# Side-chain replacements in a minibinder against MobC

The target is molybdopterin-guanine dinucleotide biosynthesis protein MobC, from Enterobacterales.

Target sequence: MCLNHGTIKISLWGITSDGLAVVLTLDDKIFPARFEPSKITGWTLEHHLDNQAARLILEKKGASGWINGDRASFLSQFQVKHRPDGLLTLPDGNVIAIETERRLKTRARYQSIIASHLLARTRKQWIYVFYVVPDPQKKRALELLFDSIRHVIINHQHIQLEARHRNVFRIYTLAELERIELENYS

Starting binder: SRYILTAVVAGKRFRVVVDEIARNRWRVRISRGDDASTAVIDNGEIGVFRVDGVVFLLRVDRLN

Predicted complex (target, then binder):
């Protein structure tokens, strides 16, 4: 169903389990370039839904200024090796990164990701990383994995991780995220 | 501004509510019966919604 209300255009498209699609656009653009039905997978879909849920929860609590991590200009704007799923600004003005995880990565992959986030923090781009996971089992597994990482490699040097580095990474289930109170600053 | 649509997919009727919560930001809720999916999307961004076995993509583009 395609709807034009003067100042906006709403494009709506539906996919069933049979792969049928309803394209609801006004013009020659049938489907946005970065999202097509044939490229939707179960893990990609669920990851996207979790990311949207995390944003919705945090914005209801007063966060603002969402920046989507998968936009084309993200890497050039922030010059980081690892892009998060998104950025949000907390009510106190501090920026956090959002990482939605449905499947754990390898220890080596997380070492690289941690290094990238710690560099971003040093550059004052964002100060915390909220890892959002679907269930308590994933939370416990990710906590154990992060606790086991004792160093990272930055510019070919081993950097020993301390408690202050570990505390940058906050791990929540979606259910827990609903119940947290954002830190108040002013 | 609030926009209300009805989408019919595979013989099912879905209610689509698009609420403007800021100039370039919309809260979208797609529902059928007790099943609903809600997301916030920015101008030109694709939102994804799953309701009663149907996956919806929705985008809002400001024309002026």
């Amino acid at each position: 169903m395609c709807l034009n209300h003067g100042t906006i255009k709403i494009s709506l498209w539906g996919i069933t389990s049979d792969g049928l699609a309803v394209v609801l656009t006004l013009d020659d653009k049938i489907f946005p370039a970065r999202f097509e039905p044939s490229k939707i997978t179960g893990w990609t879909l669920e990851h996207h839904l979790d990311n949207q849920a995390a944003r919705l929860i945090l914005e209801k609590k007063g966060a603002s200024g969402w920046i989507n991590g998968d936009r084309a200009s993200f890497l050039s704007q922030f010059q980081v090796k690892h892009r998060p799923d998104g950025l949000l600004t907390l009510p106190d003005g501090n920026v956090i990164a959002i990482e939605t995880e449905r499947r754990l990565k390898t220890r080596a992959r997380y070492q690289s990701i941690i290094a990238s986030h710690l560099l971003a923090r040093t550059r004052k781009q964002w100060i915390y990383v909220f890892y959002v996971v679907p269930d308590p089992q994933k939370k416990r597994a990710l906590e154990l994995l992060f606790d086991s990482i004792r160093h990272v490699i930055i510019n070919h040097q081993h950097i020993q991780l301390e408690a202050r580095h570990r505390n940058v990474f906050r791990i929540y289930t979606l259910a827990e995220l609903e119940r947290i109170e954002l830190e108040n600053y002013s | 501004s609030r926009y209300i649509l009805t989408a019919v997919v595979a013989g099912k009727r879905f209610r689509v509510v698009v609420d403007e919560i800021a100039r370039n930001r919309w809260r979208v809720r797609i529902s059928r019966g007790d099943d609903a999916s809600t997301a916030v999307i920015d101008n030109g961004e694709i939102g994804v919604f799953r309701v009663d076995g149907v996956v919806f993509l929705l985008r809002v583009d400001r024309l002026n």

All structures and binding changes here come from a model's assessment of each predicted interface, not from measurement.

## Trial 1: E45K

Binder Glu45 sits in a loop and only grazes target Arg55 and Asn68. With lysine there, the design is predicted to bind far worse than its parent, the best design so far, and cannot be reliably placed on the target. A positive charge near target Arg55 may be repelled. The starting design remains the parent.

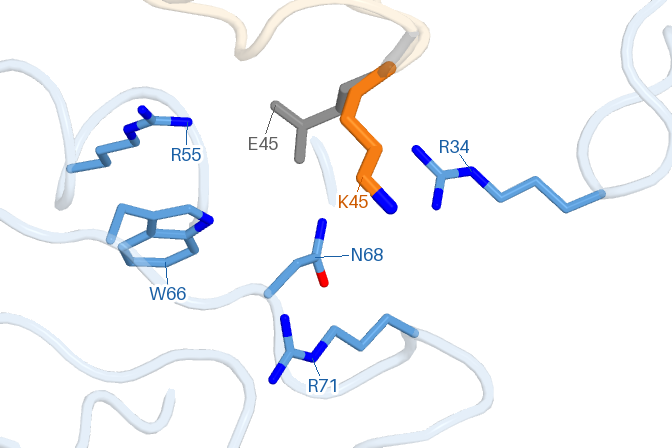
E45K overlaid on the parent's pose, with the old side chain gray, the new one orange, and target Arg34, Arg55, Trp66, Asn68 and Arg71 blue. Only one of the repeated predictions is pictured each time, with dashes for its possible hydrogen bonds; some don't hold up in repeat predictions, and the text doesn't count them.

## Trial 2: V40A

Val40, on binder strand 4, rests against target Arg55 and makes a backbone hydrogen bond to it. Alanine is predicted to be severely damaging, and no dependable complex emerges. Since alanine could still make the backbone bond, the likelier loss is valine's packing or its preference for strand geometry.

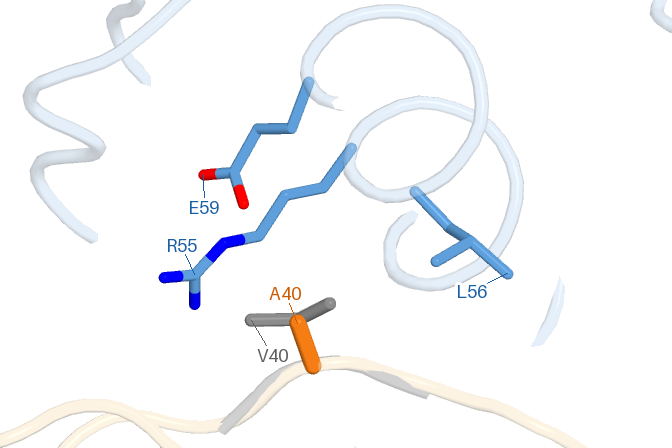
V40A overlaid on the parent's pose, beside target Arg55, Leu56 and Glu59.

## Trial 3: A7V, R25Y and L57Q

Binder Ala7 brushes target Met1 and Leu12. Binder Arg25 forms a salt bridge with target Glu59 but lies near the target's like-charged Arg55. Binder Leu57 pairs its backbone with target Trp13 and packs against that residue, Phe31 and Phe35.

The combination is predicted to bind better and becomes the parent. Val7 packs against target Leu12 and Leu24, Tyr25 hydrogen-bonds to target Glu59, and Gln57 keeps the backbone pairing while contacting target Trp13 and Pro37. Fuller hydrophobic packing and less charge repulsion could both help, but no single replacement can be credited.

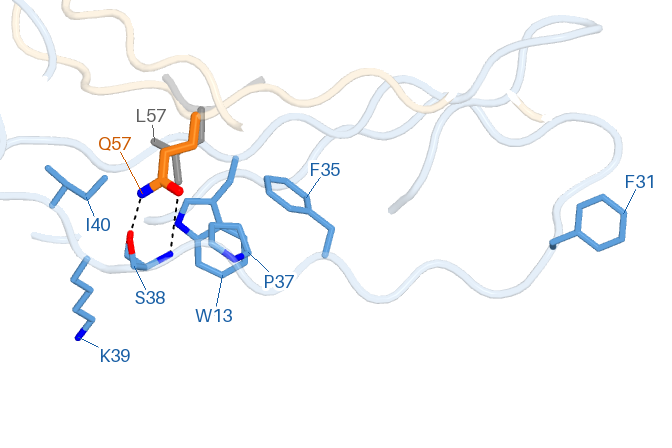
L57Q among target residues including Trp13, Phe31, Phe35 and Pro37.

## Trial 4: Y3H, A39S and Q57W

Binder Tyr3 contacts target His5, Ile8 and Ile10, binder Ala39 meets target Gln52, and binder Gln57 lies against target Trp13 and Pro37. Predicted binding is much worse with these replacements, so they are dropped.

His3 hydrogen-bonds to target His5 but loses Ile10, Ser39 still meets target Gln52, and Trp57 adds target Phe35 and Ile40. Weaker packing at position 3 or a poorly accommodated hydroxyl at 39 might outweigh the extra aromatic contact, or the tryptophan itself may be a burden.

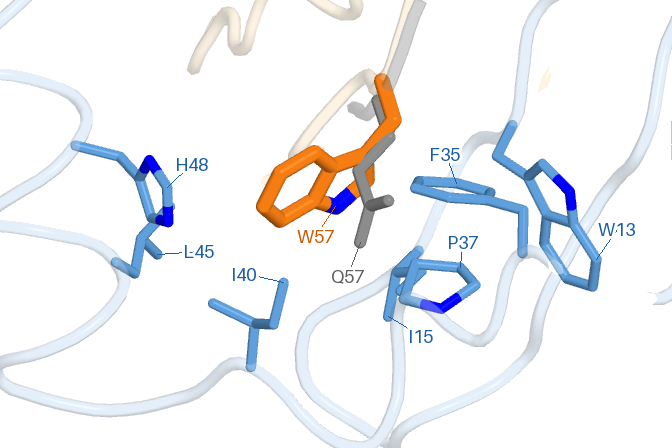
Q57W with nearby target residues including Trp13, Phe35, Pro37 and Ile40.

## Trial 5: A39Q, G47S and V54M

Binder Ala39 packs against target Gln52, which binder Gly47 just reaches, while binder Val54 skims target Gly14, Ile15 and Thr16. The set is predicted to be highly damaging and yields no trustworthy binding mode. Enlarging two small residues beside target Gln52 may crowd it, although the methionine could also contribute.

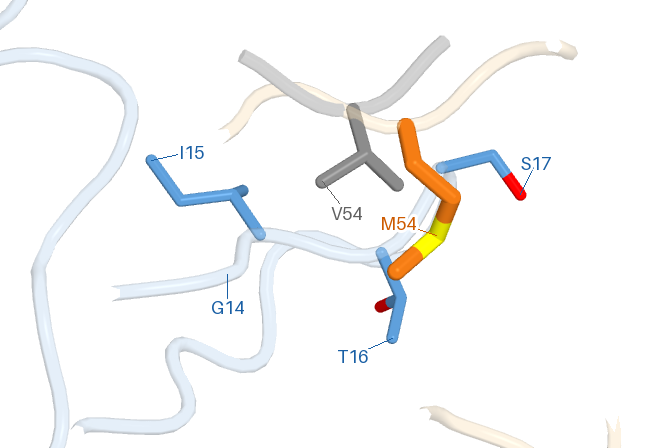
V54M alongside target Gly14, Ile15, Thr16 and Ser17.

## Trial 6: Y25F

Tyr25, on binder strand 3, leans on target Glu59 and hydrogen-bonds to it. Phenylalanine removes only the hydroxyl. This variant is predicted to bind far worse.

Phe25 leaves target Glu59 and merely grazes Arg55. New salt bridges from binder Asp42 and Glu45 to target Arg71 do not compensate. A ring with a polar tip may suit this charged patch better than a wholly nonpolar one, whether or not it holds a particular hydrogen bond.

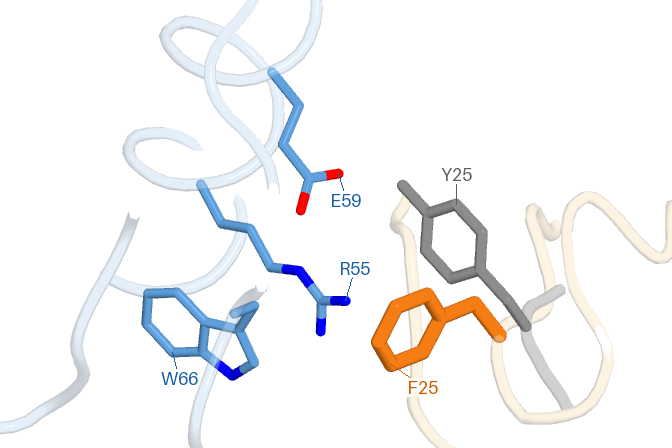
Y25F near target Arg55, Glu59 and Trp66.

## Trial 7: T6E, A39Q and V40I

Binder Thr6 has no consistent target contact, whereas Ala39 and Val40 lie against the target helix bearing Gln52, Arg55 and Leu56. A large loss of predicted binding follows, and the binder's placement becomes uncertain. Extra bulk against the helix is a plausible cause, though the three effects cannot be separated here.

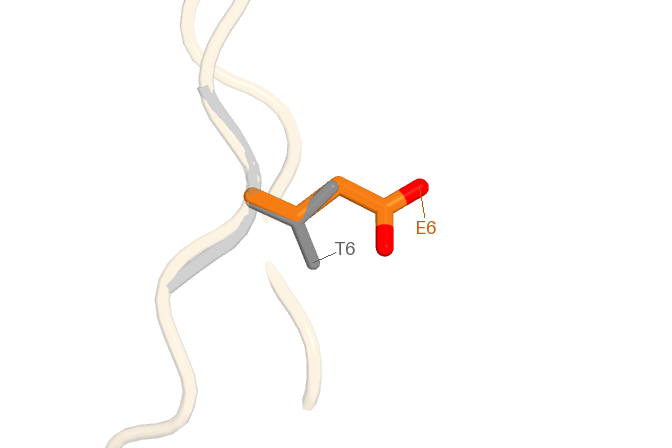
T6E overlaid on the parent's pose, with no target residue close enough to draw.

## Trial 8: Q57R

Gln57 belongs to binder strand 6, which pairs with a target strand, and its side chain touches target Trp13 and Pro37. Arginine is predicted to be very damaging, leaving no reliable complex to inspect. This largely hydrophobic patch probably accepts a neutral amide more readily than a long, charged side chain that is costly to remove from water.

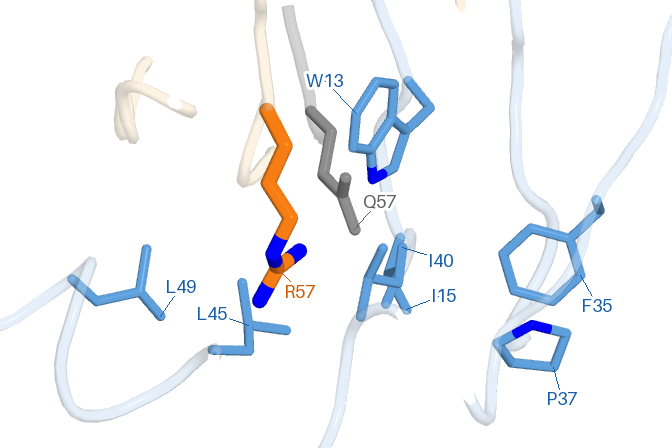
Q57R amid target residues including Trp13, Ile15, Phe35, Pro37 and Ile40.

## Trial 9: I41W, Q57F and L63H

Binder Ile41 lightly touches target Arg55, and binder Gln57 contacts target Trp13 and Pro37. Binder Leu63 pairs its backbone with target Thr7 and covers that residue, Ile8 and Lys9. The resulting design is predicted to bind much worse.

Trp41 gains nothing, while Phe57 adds target Ile15, Phe35 and Ile40. His63 keeps its backbone bond but packs only against target Lys9. Binder strand 1 also loses target Val22, Leu24 and Leu26, gaining Val23. These hydrophobic losses may explain the result. As in trial 4, broader contact at position 57 does not rescue the combination.

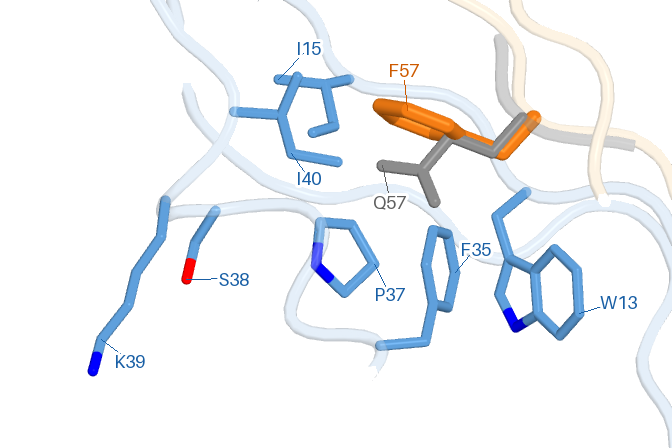
Q57F with target residues including Trp13, Ile15, Phe35, Pro37 and Ile40.

## Trial 10: V48S

Val48, on binder strand 5, sits against target His48 and makes a backbone hydrogen bond to target Gln52. Predicted binding falls sharply with serine, and the model settles on no clear arrangement. A small polar side chain likely gives up both nonpolar packing against the helix and some strand stability.

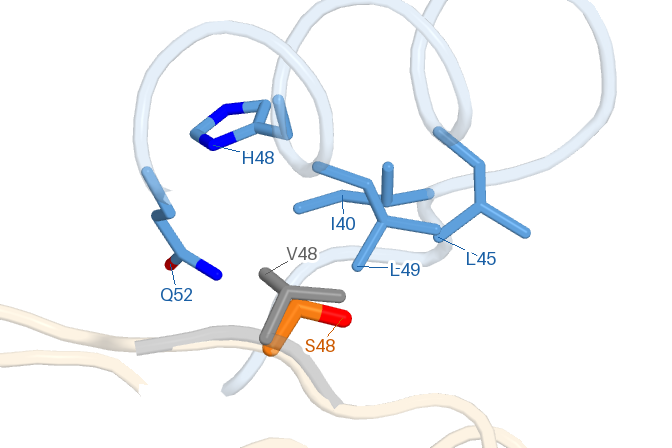
V48S overlaid on the parent's pose, near target Ile40, Leu45, His48, Leu49 and Gln52.

## Trial 11: W26F

Trp26, on binder strand 3, packs against target Ile8. Phenylalanine is predicted to be advantageous, and this variant becomes the parent.

Phe26 keeps that contact, and binder Ile21 now reaches target Ile8 too. Binder Val48 gains target Leu45, and binder Val40 recovers its backbone bond to target Arg55, absent in the previous parent. Binder strand 1 meanwhile gives up some packing. The smaller ring may let its neighbors settle more comfortably against the target.

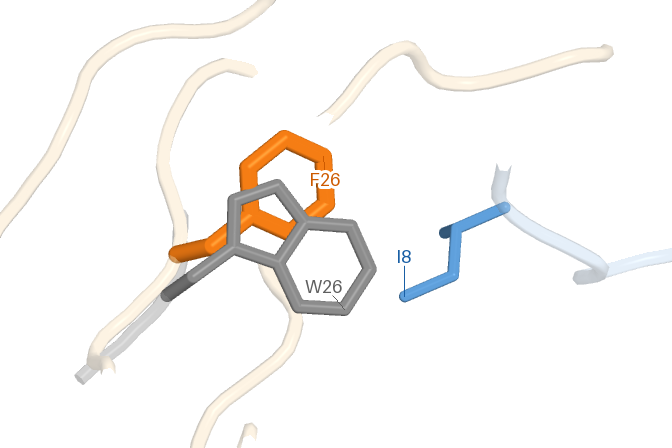
W26F next to target Ile8.

## Trial 12: A39Q

Ala39, on binder strand 4, presents its methyl group to target Gln52. On its own, glutamine is predicted to be severely damaging, with no credible docked structure. There is probably too little room between strand and helix for the longer side chain. This replacement could account for trials 5 and 7, though that does not clear its companions.

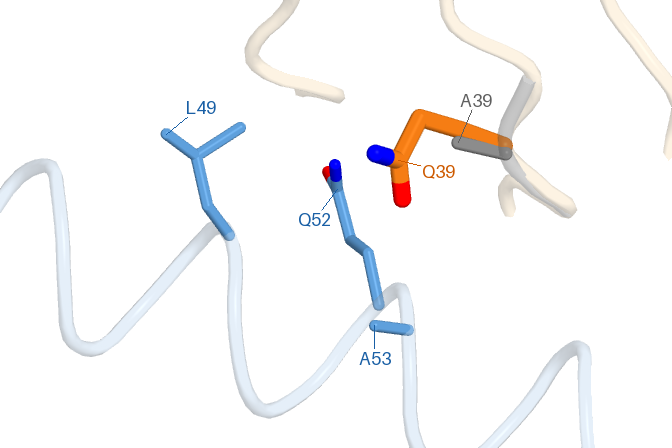
A39Q overlaid on the parent's pose, by target Leu49, Gln52 and Ala53.

## Trial 13: Y25F, L58P and R59V

In this parent, binder Tyr25 only brushes target Arg55. Binder Leu58 packs against target Ile10 and Leu12, and binder Arg59 pairs its backbone with target Ser11. The variant is predicted to bind far worse, and its position on the target is unresolved.

Proline lacks a backbone NH and fits strands poorly, so it may disrupt the pairing edge. However, Y25F is already predicted to be damaging in trial 6, and R59V is not tested alone.

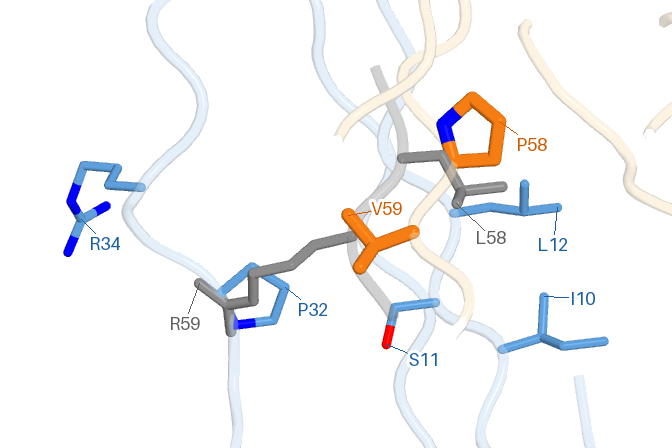
R59V and L58P with target Ile10, Ser11, Leu12, Pro32 and Arg34.

## Trial 14: F49N

Phe49, on binder strand 5, makes only glancing contact with target Leu49. Asparagine is predicted to be strongly damaging and gives no convincing complex. The interface contacts do not explain this. Perhaps the ring supports the binder's own fold.

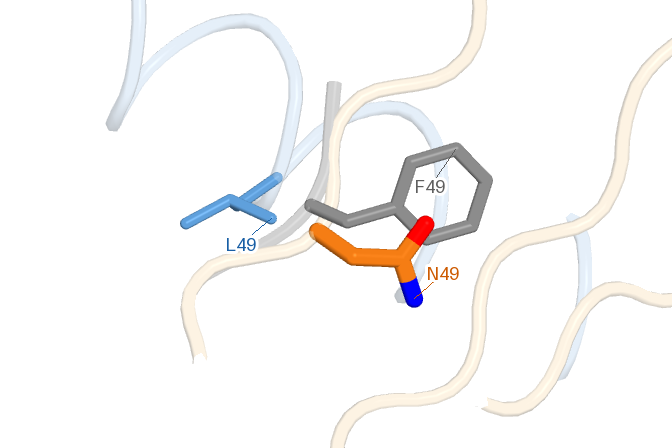
F49N beside target Leu49.

## Trial 15: V48R

Binder Val48 now nestles among target Leu45, His48 and Leu49, with its backbone bonded to target Gln52. The arginine variant is predicted to bind much worse. Arg48 keeps most of these contacts but trades target Leu49 for Ile40, probably placing its charge in unfavorable nonpolar surroundings. Together with V48S, this suggests a site for a compact hydrophobic residue.

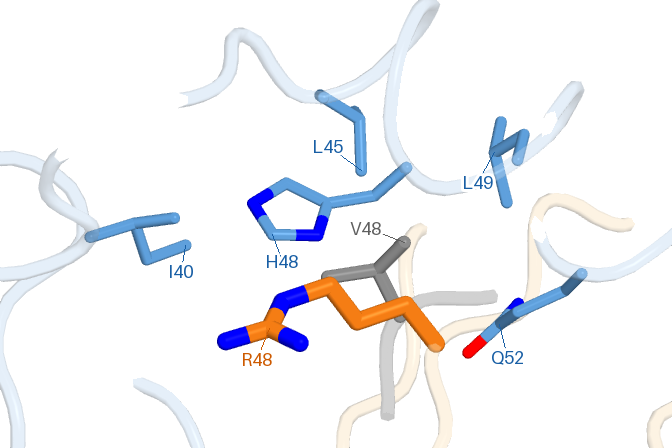
V48R among target Ile40, Leu45, His48, Leu49 and Gln52.

## Trial 16: T6E, R23E and V54I

Binder Thr6 and Arg23 make no lasting target contact, and binder Val54 just reaches target Ile15. The replacements are predicted to be tolerated, with binding about unchanged, and the parent is retained.

Both glutamates stay clear of the target, while Ile54 packs against target Thr16. These positions seem peripheral, which makes T6E an unlikely cause of the loss in trial 7.

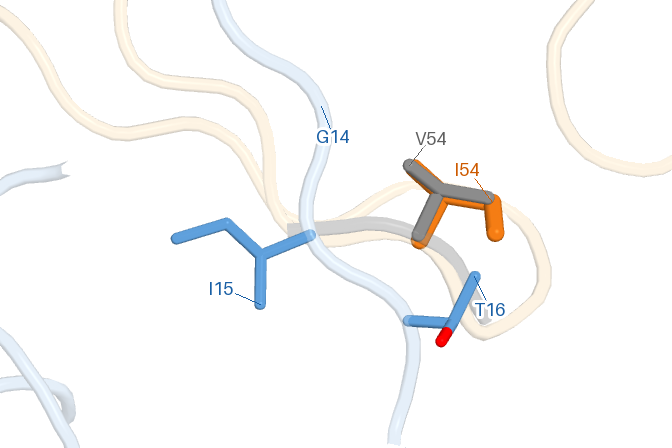
V54I alongside target Gly14, Ile15 and Thr16.

## The resulting design: A7V, R25Y, W26F and L57Q

The best design carries the replacements from trials 3 and 11 and is predicted to bind far better than the start, with a confidently modelled interface.

Final binder: SRYILTVVVAGKRFRVVVDEIARNYFRVRISRGDDASTAVIDNGEIGVFRVDGVVFQLRVDRLN

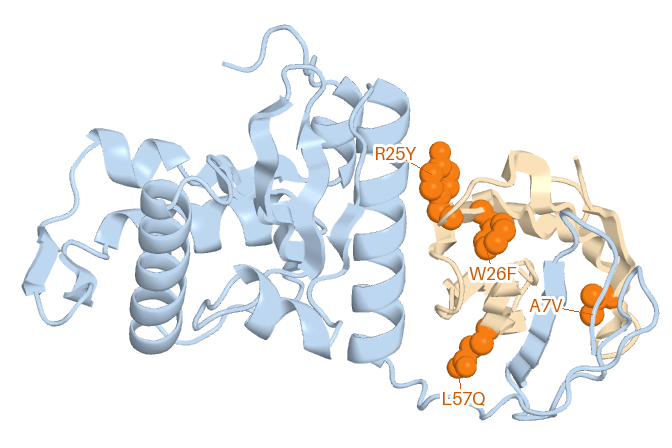
The whole final complex, with the target pale blue, the binder pale orange, and side chains that differ from the start as orange spheres.

## What this target wants from a binder

The predictions favor an unbroken pairing edge, with binder residues 55, 57, 59, 61 and 63 bonding backbone to backbone with target Ile15, Trp13, Ser11, Lys9 and Thr7. Nonpolar and aromatic side chains at binder positions 3, 7, 21, 26, 56, 58, 60 and 63 cover target Ile8, Ile10 and Leu12. Phenylalanine is preferred to tryptophan at 26, and neutral glutamine to arginine at 57.

Against the target helices, the predictions favor a small binder residue at 39, valines at 40 and 48, and tyrosine over phenylalanine at 25. Complementary charges surround this packing: binder Asp42, Glu45 and Arg50 pair with target Arg55, Arg71 and Glu46, respectively.

The predictions argue against positive charge at binder positions 45, 48 and 57, a long side chain at 39, shrinking the valines at 40 and 48, and probably proline in the pairing strand. They also favor keeping binder Phe49, even though it hardly meets the target.